Q: The target is a helix-turn-helix domain protein from an uncultured Caudovirales phage: MSARARATDPWTSMDAAMRVATQPLKSRILYLFEEHRYPLTDEQLIALYRKQAISYRWSLASDSGIRSRRSELVDEGELIDTGRTELTVSGRHTTLWGLPWLLS

The starting nanobody, numbered sequentially like the target, is: QVQLQESGGGLVQAGGSLRLSCAASGRIEDLSVVAWFRQTPGKEREFVAAIMIKSGSTLYADSVKGRLTISRGNAKNTVSLQMNVLKPDDTAVYYCAAREITRRYVKAYWGQGTQVTVSS

The predicted pose of the binder on its target:
Amino acid sequence: MSARARATDPWTSMDAAMRVATQPLKSRILYLFEEHRYPLTDEQLIALYRKQAISYRWSLASDSGIRSRRSELVDEGELIDTGRTELTVSGRHTTLWGLPWLLS
Amino acid sequence: QVQLQESGGGLVQAGGSLRLSCAASGRIEDLSVVAWFRQTPGKEREFVAAIMIKSGSTLYADSVKGRLTISRGNAKNTVSLQMNVLKPDDTAVYYCAAREITRRYVKAYWGQGTQVTVSS
């Protein structure tokens, strides 16, 4: 079952943000969304991570690792399902994720 | 590393106004978001308002929409919370909080709080 993440008060995760500081991949993903300033699909996030990891000297991360950390960030209210999608190369719709406050 | 200092709290009559200020010890442009929370004794901390530093976008709790306004302050490296049409239910300790997102970490910072008391 594919359920869209519900919008949460972004600041219910403020306490979680203190815990997130010990999760390097989550911190890097949040940094990428903050710098990019537009919503991203998982494919776009993965590509952006790989490009910027070279420049920033970040460790490698698997596609599945990035997807899992993105999913956890959504569960924690740090990212949201924007309600928008993009088409993949195969023509399927995929979710655009974003920072809650950049969408207003 | 970043220190936050609230000011402007005090006693005010219902229907009155008060302006809170939060001063950051470093460059406010290095922060992603600055927010206000409030807490009454025996209750959990409640979100009030946030401003995203780079975009200027704001976010408000439903309970305060239309009465409270968050903005960049007039003084350097400050954020203000203008509070209008205050109600006794607004009585609380108000905390400034901020989030820093860097290439290496995400950190949250909290001020020590300032008391706001609204008398009937």
């Amino acid at each position: 079952m594919s359920a869209r993440a519900r919008a949460t008060d972004p600041w219910t995760s403020m306490d979680a943000a203190m815990r997130v500081a010990t999760q390097p991949l989550k911190s890097r993903i949040l940094y990428l969304f903050e710098e990019h300033r537009y919503p991203l699909t998982d494919e776009q996030l993965i590509a952006l991570y790989r490009k910027q990891a070279i420049s920033y000297r970040w460790s490698l991360a698997s596609d599945s690792g990035i997807r899992s950390r993105r999913s956890e960030l959504v569960d924690e209210g740090e990212l949201i399902d924007t309600g928008r999608t993009e088409l993949t190369v195969s023509g399927r719709h995929t979710t655009l994720w974003g920072l809650p406050w950049l969408l207003s | 590393q970043v220190q936050l200092q609230e000011s402007g709290g005090g006693l005010v009559q219902a229907g009155g106004s008060l302006r809170l200020s939060c001063a950051a010890s470093g460059r406010i442009e290095d922060l992603s978001v600055v927010a206000w929370f409030r807490q009454t004794p025996g209750k959990e901390r409640e979100f009030v308002a946030a401003i995203m530093i780079k975009s200027g976008s704001t976010l408000y709790a439903d309970s305060v929409k239309g009465r409270l306004t968050i903005s960049r302050g007039n003084a350097k490296n400050t954020v203000s919370l203008q509070m209008n049409v205050l109600k006794p239910d607004d009585t609380a300790v108000y905390y400034c909080a901020a989030r820093e997102i860097t290439r290496r970490y995400v950190k949250a910072y909290w001020g020590q709080g300032t008391q706001v008391t609204v008398s009937s």

A: All structures and changes in binding described here are predicted, not measured.

Q: The binder's V33, in CDR1, rests against target W11. Does V33→A compromise recognition?

A: Yes, recognition is predicted to suffer, so V33 stays. No reliable pose emerges; alanine is probably too small to fill the space beside the tryptophan.

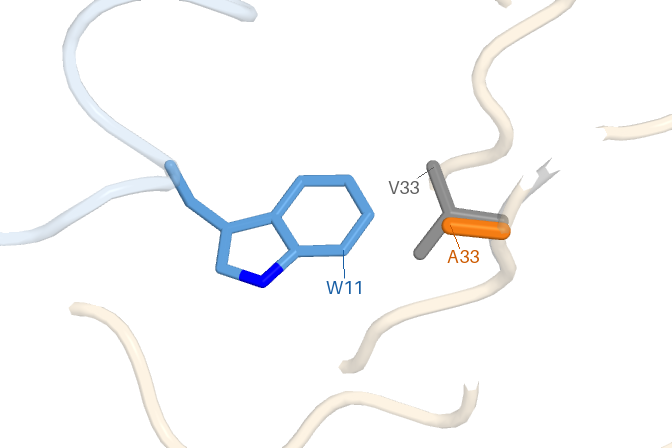
V33→A beside target W11, with the old side chain gray, the new one orange and target residues blue. Only one of the repeated predictions is pictured each time, with dashes for its possible hydrogen bonds; the text goes by what most predictions agree on, which may be fewer bonds.

Q: In CDR3, R103 hydrogen-bonds to target Y31, lies against Y31 and Y56, and makes a backbone hydrogen bond with W58. Does R103→V disrupt association?

A: Yes, modelled association is disrupted, and the edit is discarded. The pose is uncertain, but short, branched valine may fit these aromatic rings poorly.

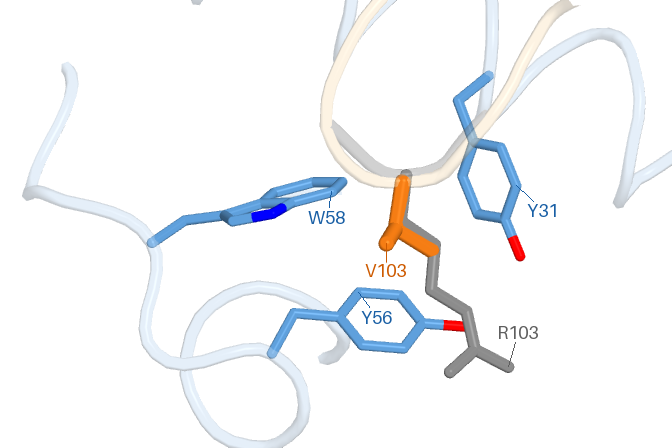
R103→V with target Y31, Y56 and W58.

Q: Back at V33, against target W11, does V33→W improve binding?

A: Yes, a predicted improvement, and this becomes the working design. W33 reaches target M14, M18 and W101, suggesting that its broad ring fills a hydrophobic space valine cannot. Elsewhere, binder D62 meets target W11, while binder R45 loses its salt bridge to D15.

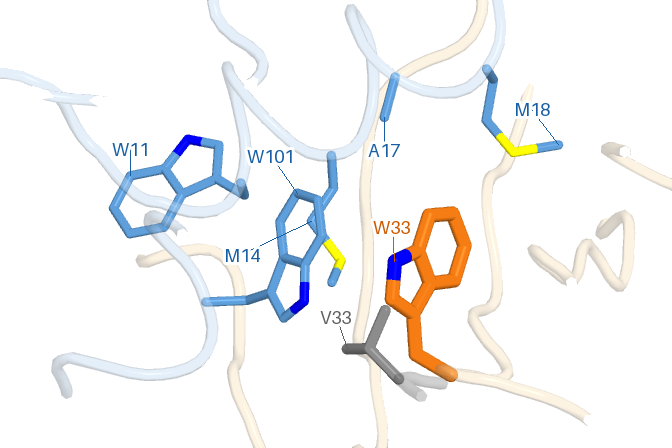
V33→W with target W11, M14, M18 and W101.

Q: L59 in CDR2 touches target P10 and W101; R103 contacts target Y31, Y56 and W58. How would you categorise L59→Q with R103→P?

A: Affinity-enhancing in the prediction, so both carry forward. Q59 hydrogen-bonds to the backbone of target W101, which leucine's side chain cannot do. P103 sits against target Y31 and W58 without the backbone hydrogen bond. Neither edit can be credited alone.

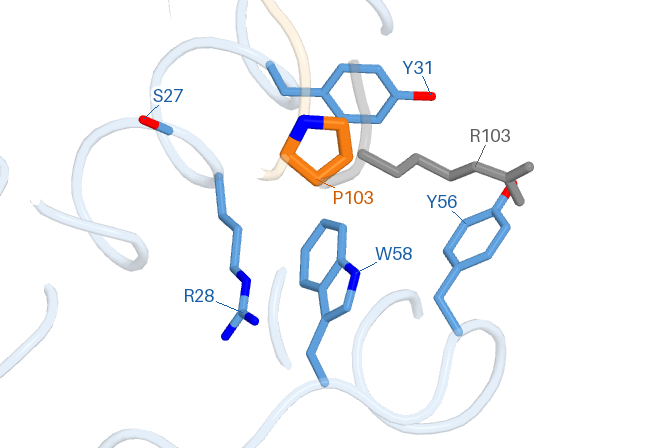
R103→P with target Y31, Y56 and W58.

Q: Y109 in CDR3 only grazes target M18. Would binding be better or worse after Y109→E?

A: Worse, by prediction, so Y109 stays. Glutamate grazes M18 too, but other CDR3 contacts rearrange, with binder I101 leaving target L30 and W101 for E34. The tyrosine may support the loop's shape.

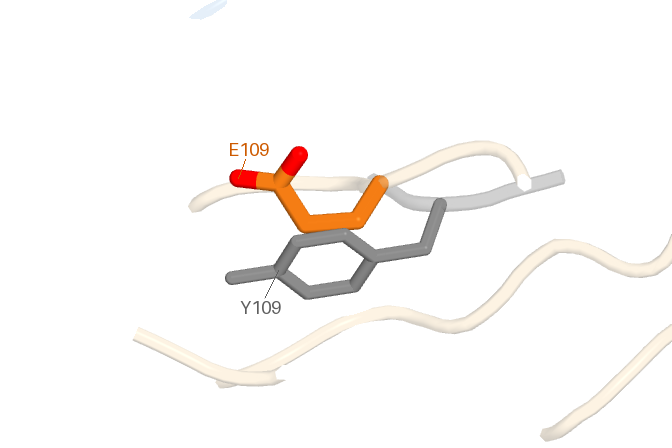
Y109→E, with no target residue close enough to draw.

Q: A35 in CDR1 has no steady target contact, and Y105 in CDR3 brushes target S27. Would dropping A35→Y with Y105→F mean missing a better binder?

A: No, drop the pair; predicted binding declines sharply, without a dependable pose. Tyrosine may crowd the space alanine occupies, though the two effects cannot be separated.

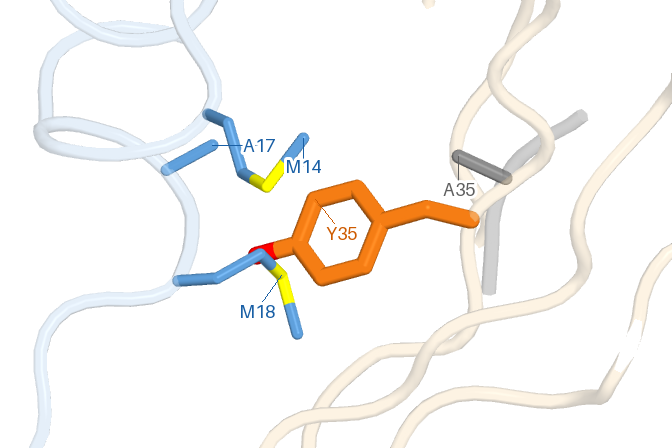
A35→Y with target M14, A17 and M18.

Q: In CDR2, M52 contacts target W101 and L102, and S55 skims R37. In CDR3, P103 contacts target Y31 and W58, and A108 meets M18. Do M52→L, S55→T, P103→H and A108→S together compromise recognition?

A: No, predicted recognition improves, and all four join the working design. L52 keeps target W101, while T55 and S108 retain their predecessors' contacts. H103 lies against target Y31 and Y56 and restores the backbone hydrogen bond with W58. Binder R45 regains target D15, and binder R99 hydrogen-bonds to T22. Histidine's flat ring plausibly suits the tyrosines, but its share is unknown.

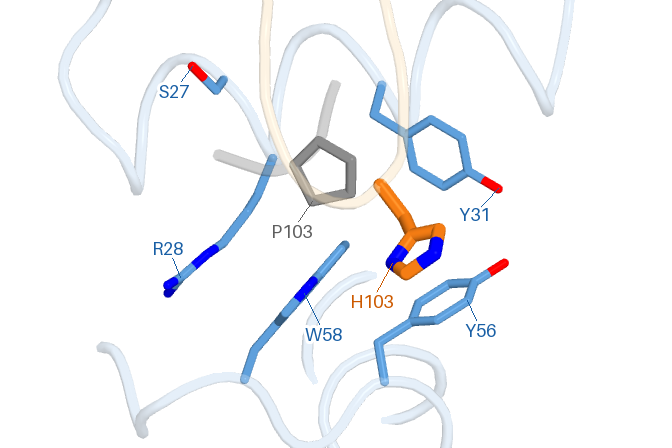
P103→H with target Y31, Y56 and W58.

Q: L52 touches target W101. R99, in CDR3, hydrogen-bonds to target T22 and forms a salt bridge with E78. Do L52→I and R99→P disrupt association?

A: Yes, severely in the prediction, so neither is kept. No trustworthy pose remains. Proline cannot make the salt bridge and may bend the loop, though isoleucine could also contribute.

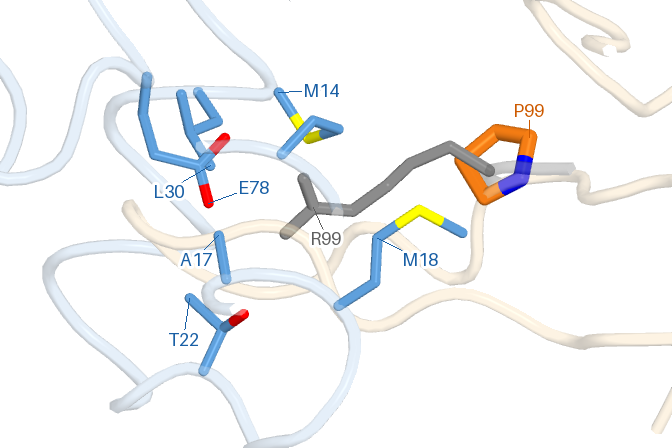
R99→P laid onto the earlier pose, with target M14, M18, T22 and E78.

Q: Y105 has only fleeting contact with target S27. Is Y105→L an improvement?

A: No, a predicted regression, and Y105 remains. Leucine brushes S27 similarly, while binder R99 loses its hydrogen bond to target T22. The local contacts offer little explanation.

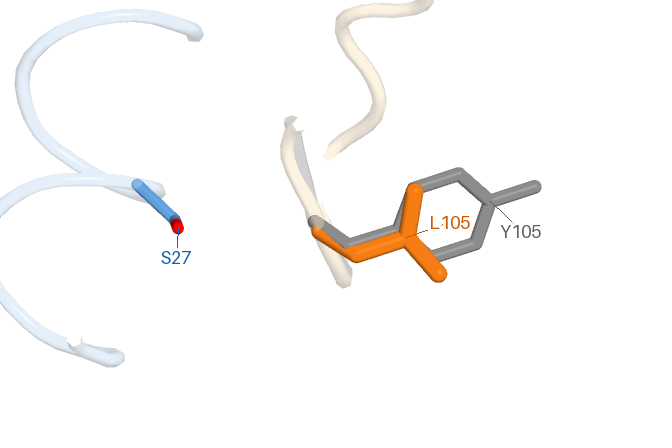
Y105→L beside target S27.

Q: V106 in CDR3 nestles against target T22, S27 and L30. Which category does V106→N fall into?

A: Strongly affinity-reducing, as computed, so valine stays. There is no convincing pose. Pressing a polar amide against L30 probably costs hydration without supplying good hydrogen-bond partners.

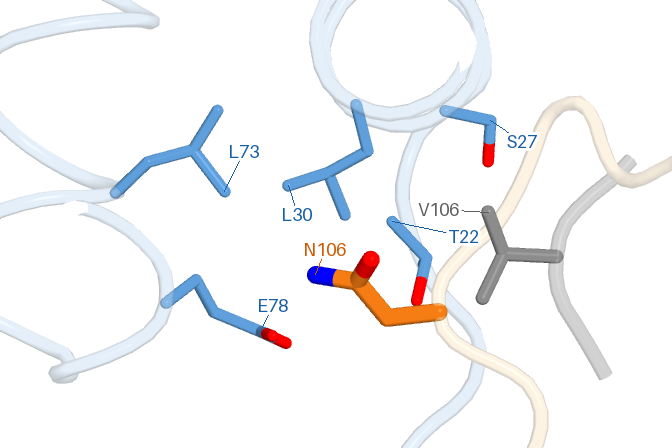
V106→N laid onto the earlier pose, with target T22, S27 and L30.

Q: S32 in CDR1 hydrogen-bonds to target E34, and W33 contacts target W11, M14, M18 and W101. T55 skims target R37, and H103 engages Y31, Y56 and W58. Is binding better or worse with S32→D, W33→A, T55→D and H103→A?

A: Much worse, the prediction suggests, with no settled pose, and all are discarded. Two contacting rings disappear, and D32 would put negative charge beside target E34. Any of these could be responsible.

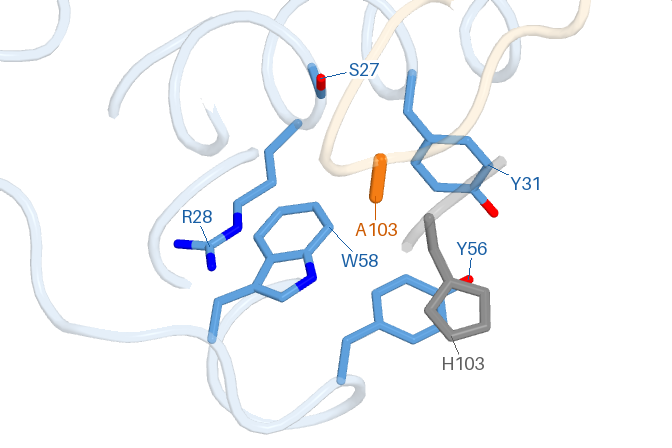
H103→A laid onto the earlier pose, with target Y31, Y56 and W58.

Q: Q59 hydrogen-bonds to target W11 and the backbone of W101, and T102 in CDR3 grazes target Y31. T55 and H103 sit as just described. Would skipping the combination T55→Q, Q59→E, T102→V and H103→K mean missing a better binder?

A: No, skip it; expected binding falls steeply and the pose is unresolved. Glutamate lacks glutamine's hydrogen-bond donor, and lysine lacks histidine's ring, but no single cause is isolated.

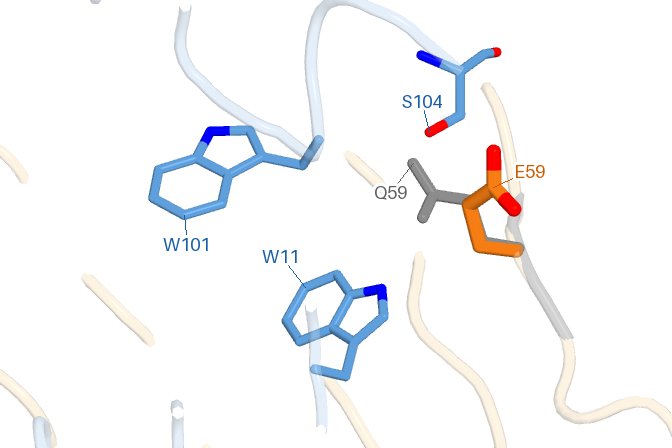
Q59→E laid onto the earlier pose, with target W11, W101 and S104.

Q: K54 in CDR2 forms a salt bridge with target E35. Does K54→E compromise recognition?

A: Yes, predicted recognition is badly compromised, so K54 stays. E54 finds a salt bridge with target R37, while binder R99 loses its bond to T22. The new pairing probably cannot offset bringing negative charge near target E34 and E35.

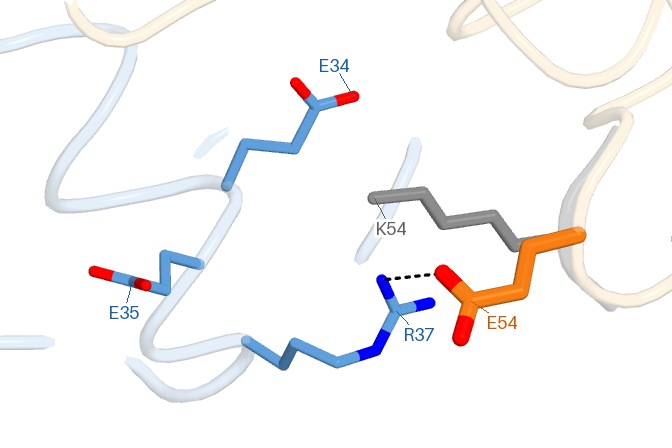
K54→E with target E34, E35 and R37.

Q: The binder's I101, in CDR3, touches target Y31 and E34. Does I101→Y disrupt association?

A: No, modelled association is promoted, and this becomes the working design. Y101 lies against target L30, E34 and W101 and hydrogen-bonds to that tryptophan. Its ring and hydroxyl seem to suit this partly hydrophobic, partly polar patch. The bond from binder R99 to target T22 is lost here too, so it appears dispensable.

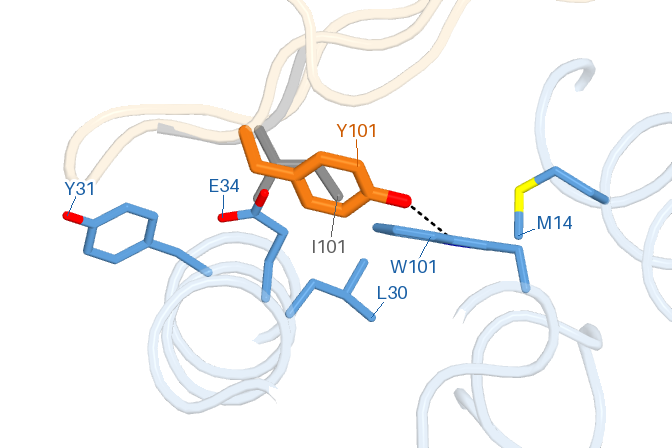
I101→Y with target L30, Y31, E34 and W101.

Q: S108 sits against target M18. Does S108→V improve binding?

A: No, it is a large predicted regression and is not kept. No credible pose appears. Since alanine and serine both fit here, branched valine may simply be too bulky.

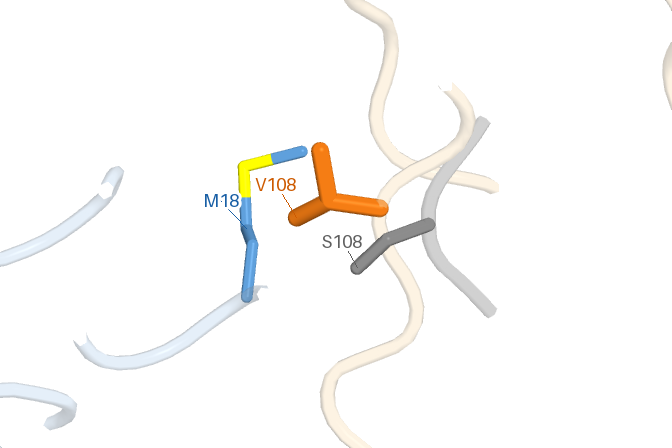
S108→V laid onto the earlier pose, beside target M18.

Q: T102 makes only glancing contact with target Y31. How would you classify T102→F?

A: Strongly affinity-reducing in the model, so T102 remains. The pose shifts, and phenylalanine finds no steady target contact. Binder R45 and K54 lose their salt bridges to target D15 and E34, hinting that this position affects how the whole binder sits.

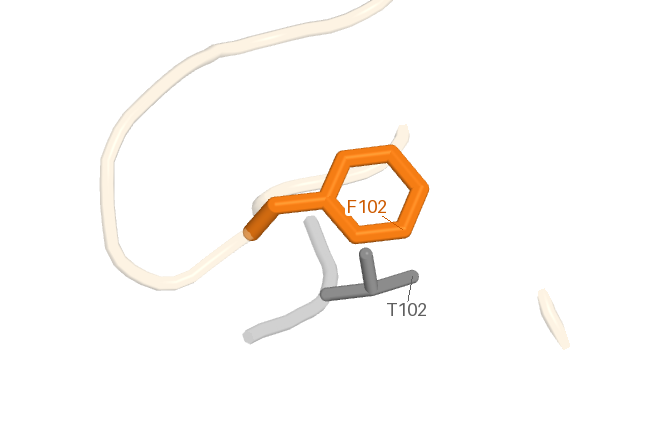
T102→F with the old binder laid onto the new pose and no target residue close enough to draw.

Q: At that same threonine beside target Y31, would T102→M bind better or worse?

A: Far worse, as predicted, with no reliable pose, so it is discarded. Every replacement tried here removes the hydroxyl, which may help shape CDR3, although the target contacts do not establish that.

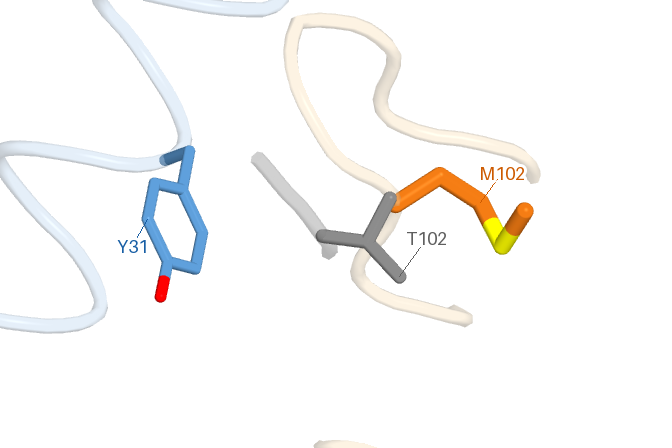
T102→M laid onto the earlier pose, beside target Y31.

Q: Y109 still just brushes target M18. Would leaving out Y109→H mean missing a better binder?

A: No, leave it out; computed binding drops sharply. Histidine brushes M18 too. Binder A50, A97 and R99 gain contacts around target M14, A17 and M18, but binder W33 loses target W11 and binder R45 loses D15. As with glutamate, the effect seems indirect.

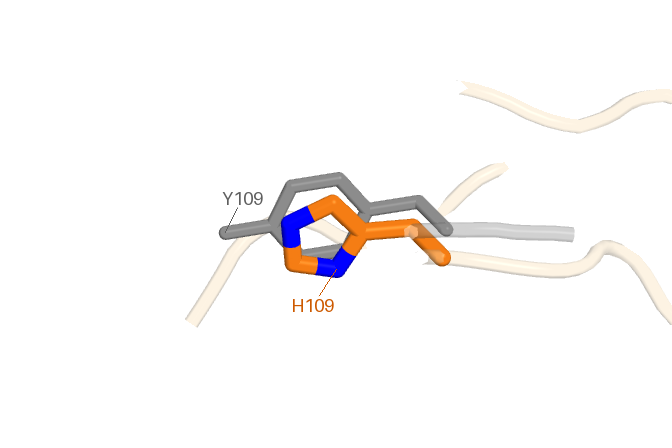
Y109→H, with no target residue close enough to draw.

Q: Binder Y101 contacts target L30, E34 and W101, hydrogen-bonding to the last. Does Y101→T compromise recognition?

A: Yes, predicted recognition weakens, and tyrosine stays. T101 touches target Y31 and hydrogen-bonds to E34, but misses L30 and W101. Binder K54 also loses its salt bridge to E34. A hydroxyl apparently needs the ring's reach and surface to serve as well.

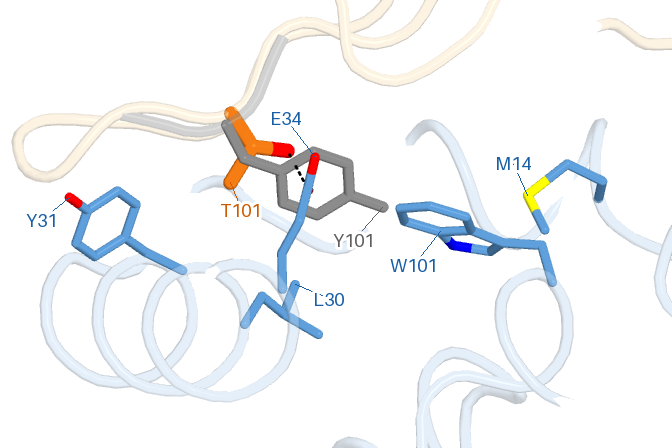
Y101→T with target L30, Y31, E34 and W101.

Q: Which design is best overall?

A: The one carrying V33→W, M52→L, S55→T, L59→Q, I101→Y, R103→H and A108→S. It has a confidently modelled interface and is predicted to bind far better than the start.

Its sequence is: QVQLQESGGGLVQAGGSLRLSCAASGRIEDLSWVAWFRQTPGKEREFVAAILIKTGSTQYADSVKGRLTISRGNAKNTVSLQMNVLKPDDTAVYYCAAREYTHRYVKSYWGQGTQVTVSS

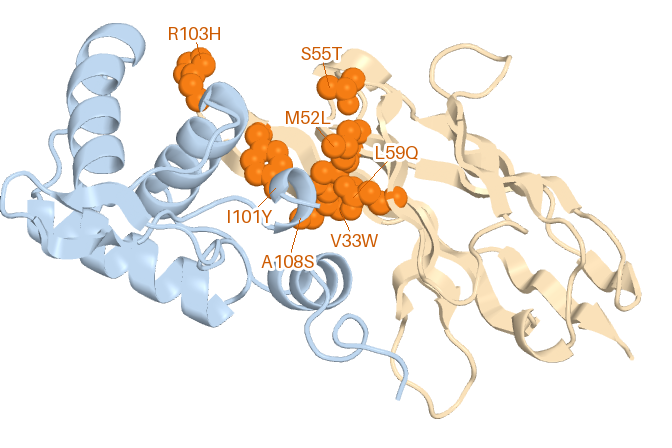
The final complex, with the target pale blue, the binder pale orange and side chains differing from the start as orange spheres.

Q: What does this target want from a binder?

A: The predictions favor broad aromatic coverage of its hydrophobic helical surface. The clearest evidence is for tryptophan at binder position 33, against target W11, M14, M18 and W101, and tyrosine at 101, spanning target L30, E34 and W101. Binder F37, F47, L52 and W110 extend that coverage. The predictions also favor nonpolar valine at 106 against target L30, and a small residue at 108 against M18.

Around this core, the favored binder pairs R45, K54 and R99 with target D15, E34 and E78, and S32 hydrogen-bonds to E34. Its Q59 hydrogen-bonds to target W11 and W101, and its H103 lies against Y31 and Y56, though both were gained only alongside other edits.

The predictions argue against shrinking binder positions 33 or 101, negative charge at 54, a polar amide at 106 and extra bulk at 108. They also favor keeping binder T102, Y105 and Y109, which hardly touch the target yet lower predicted binding in every replacement tried.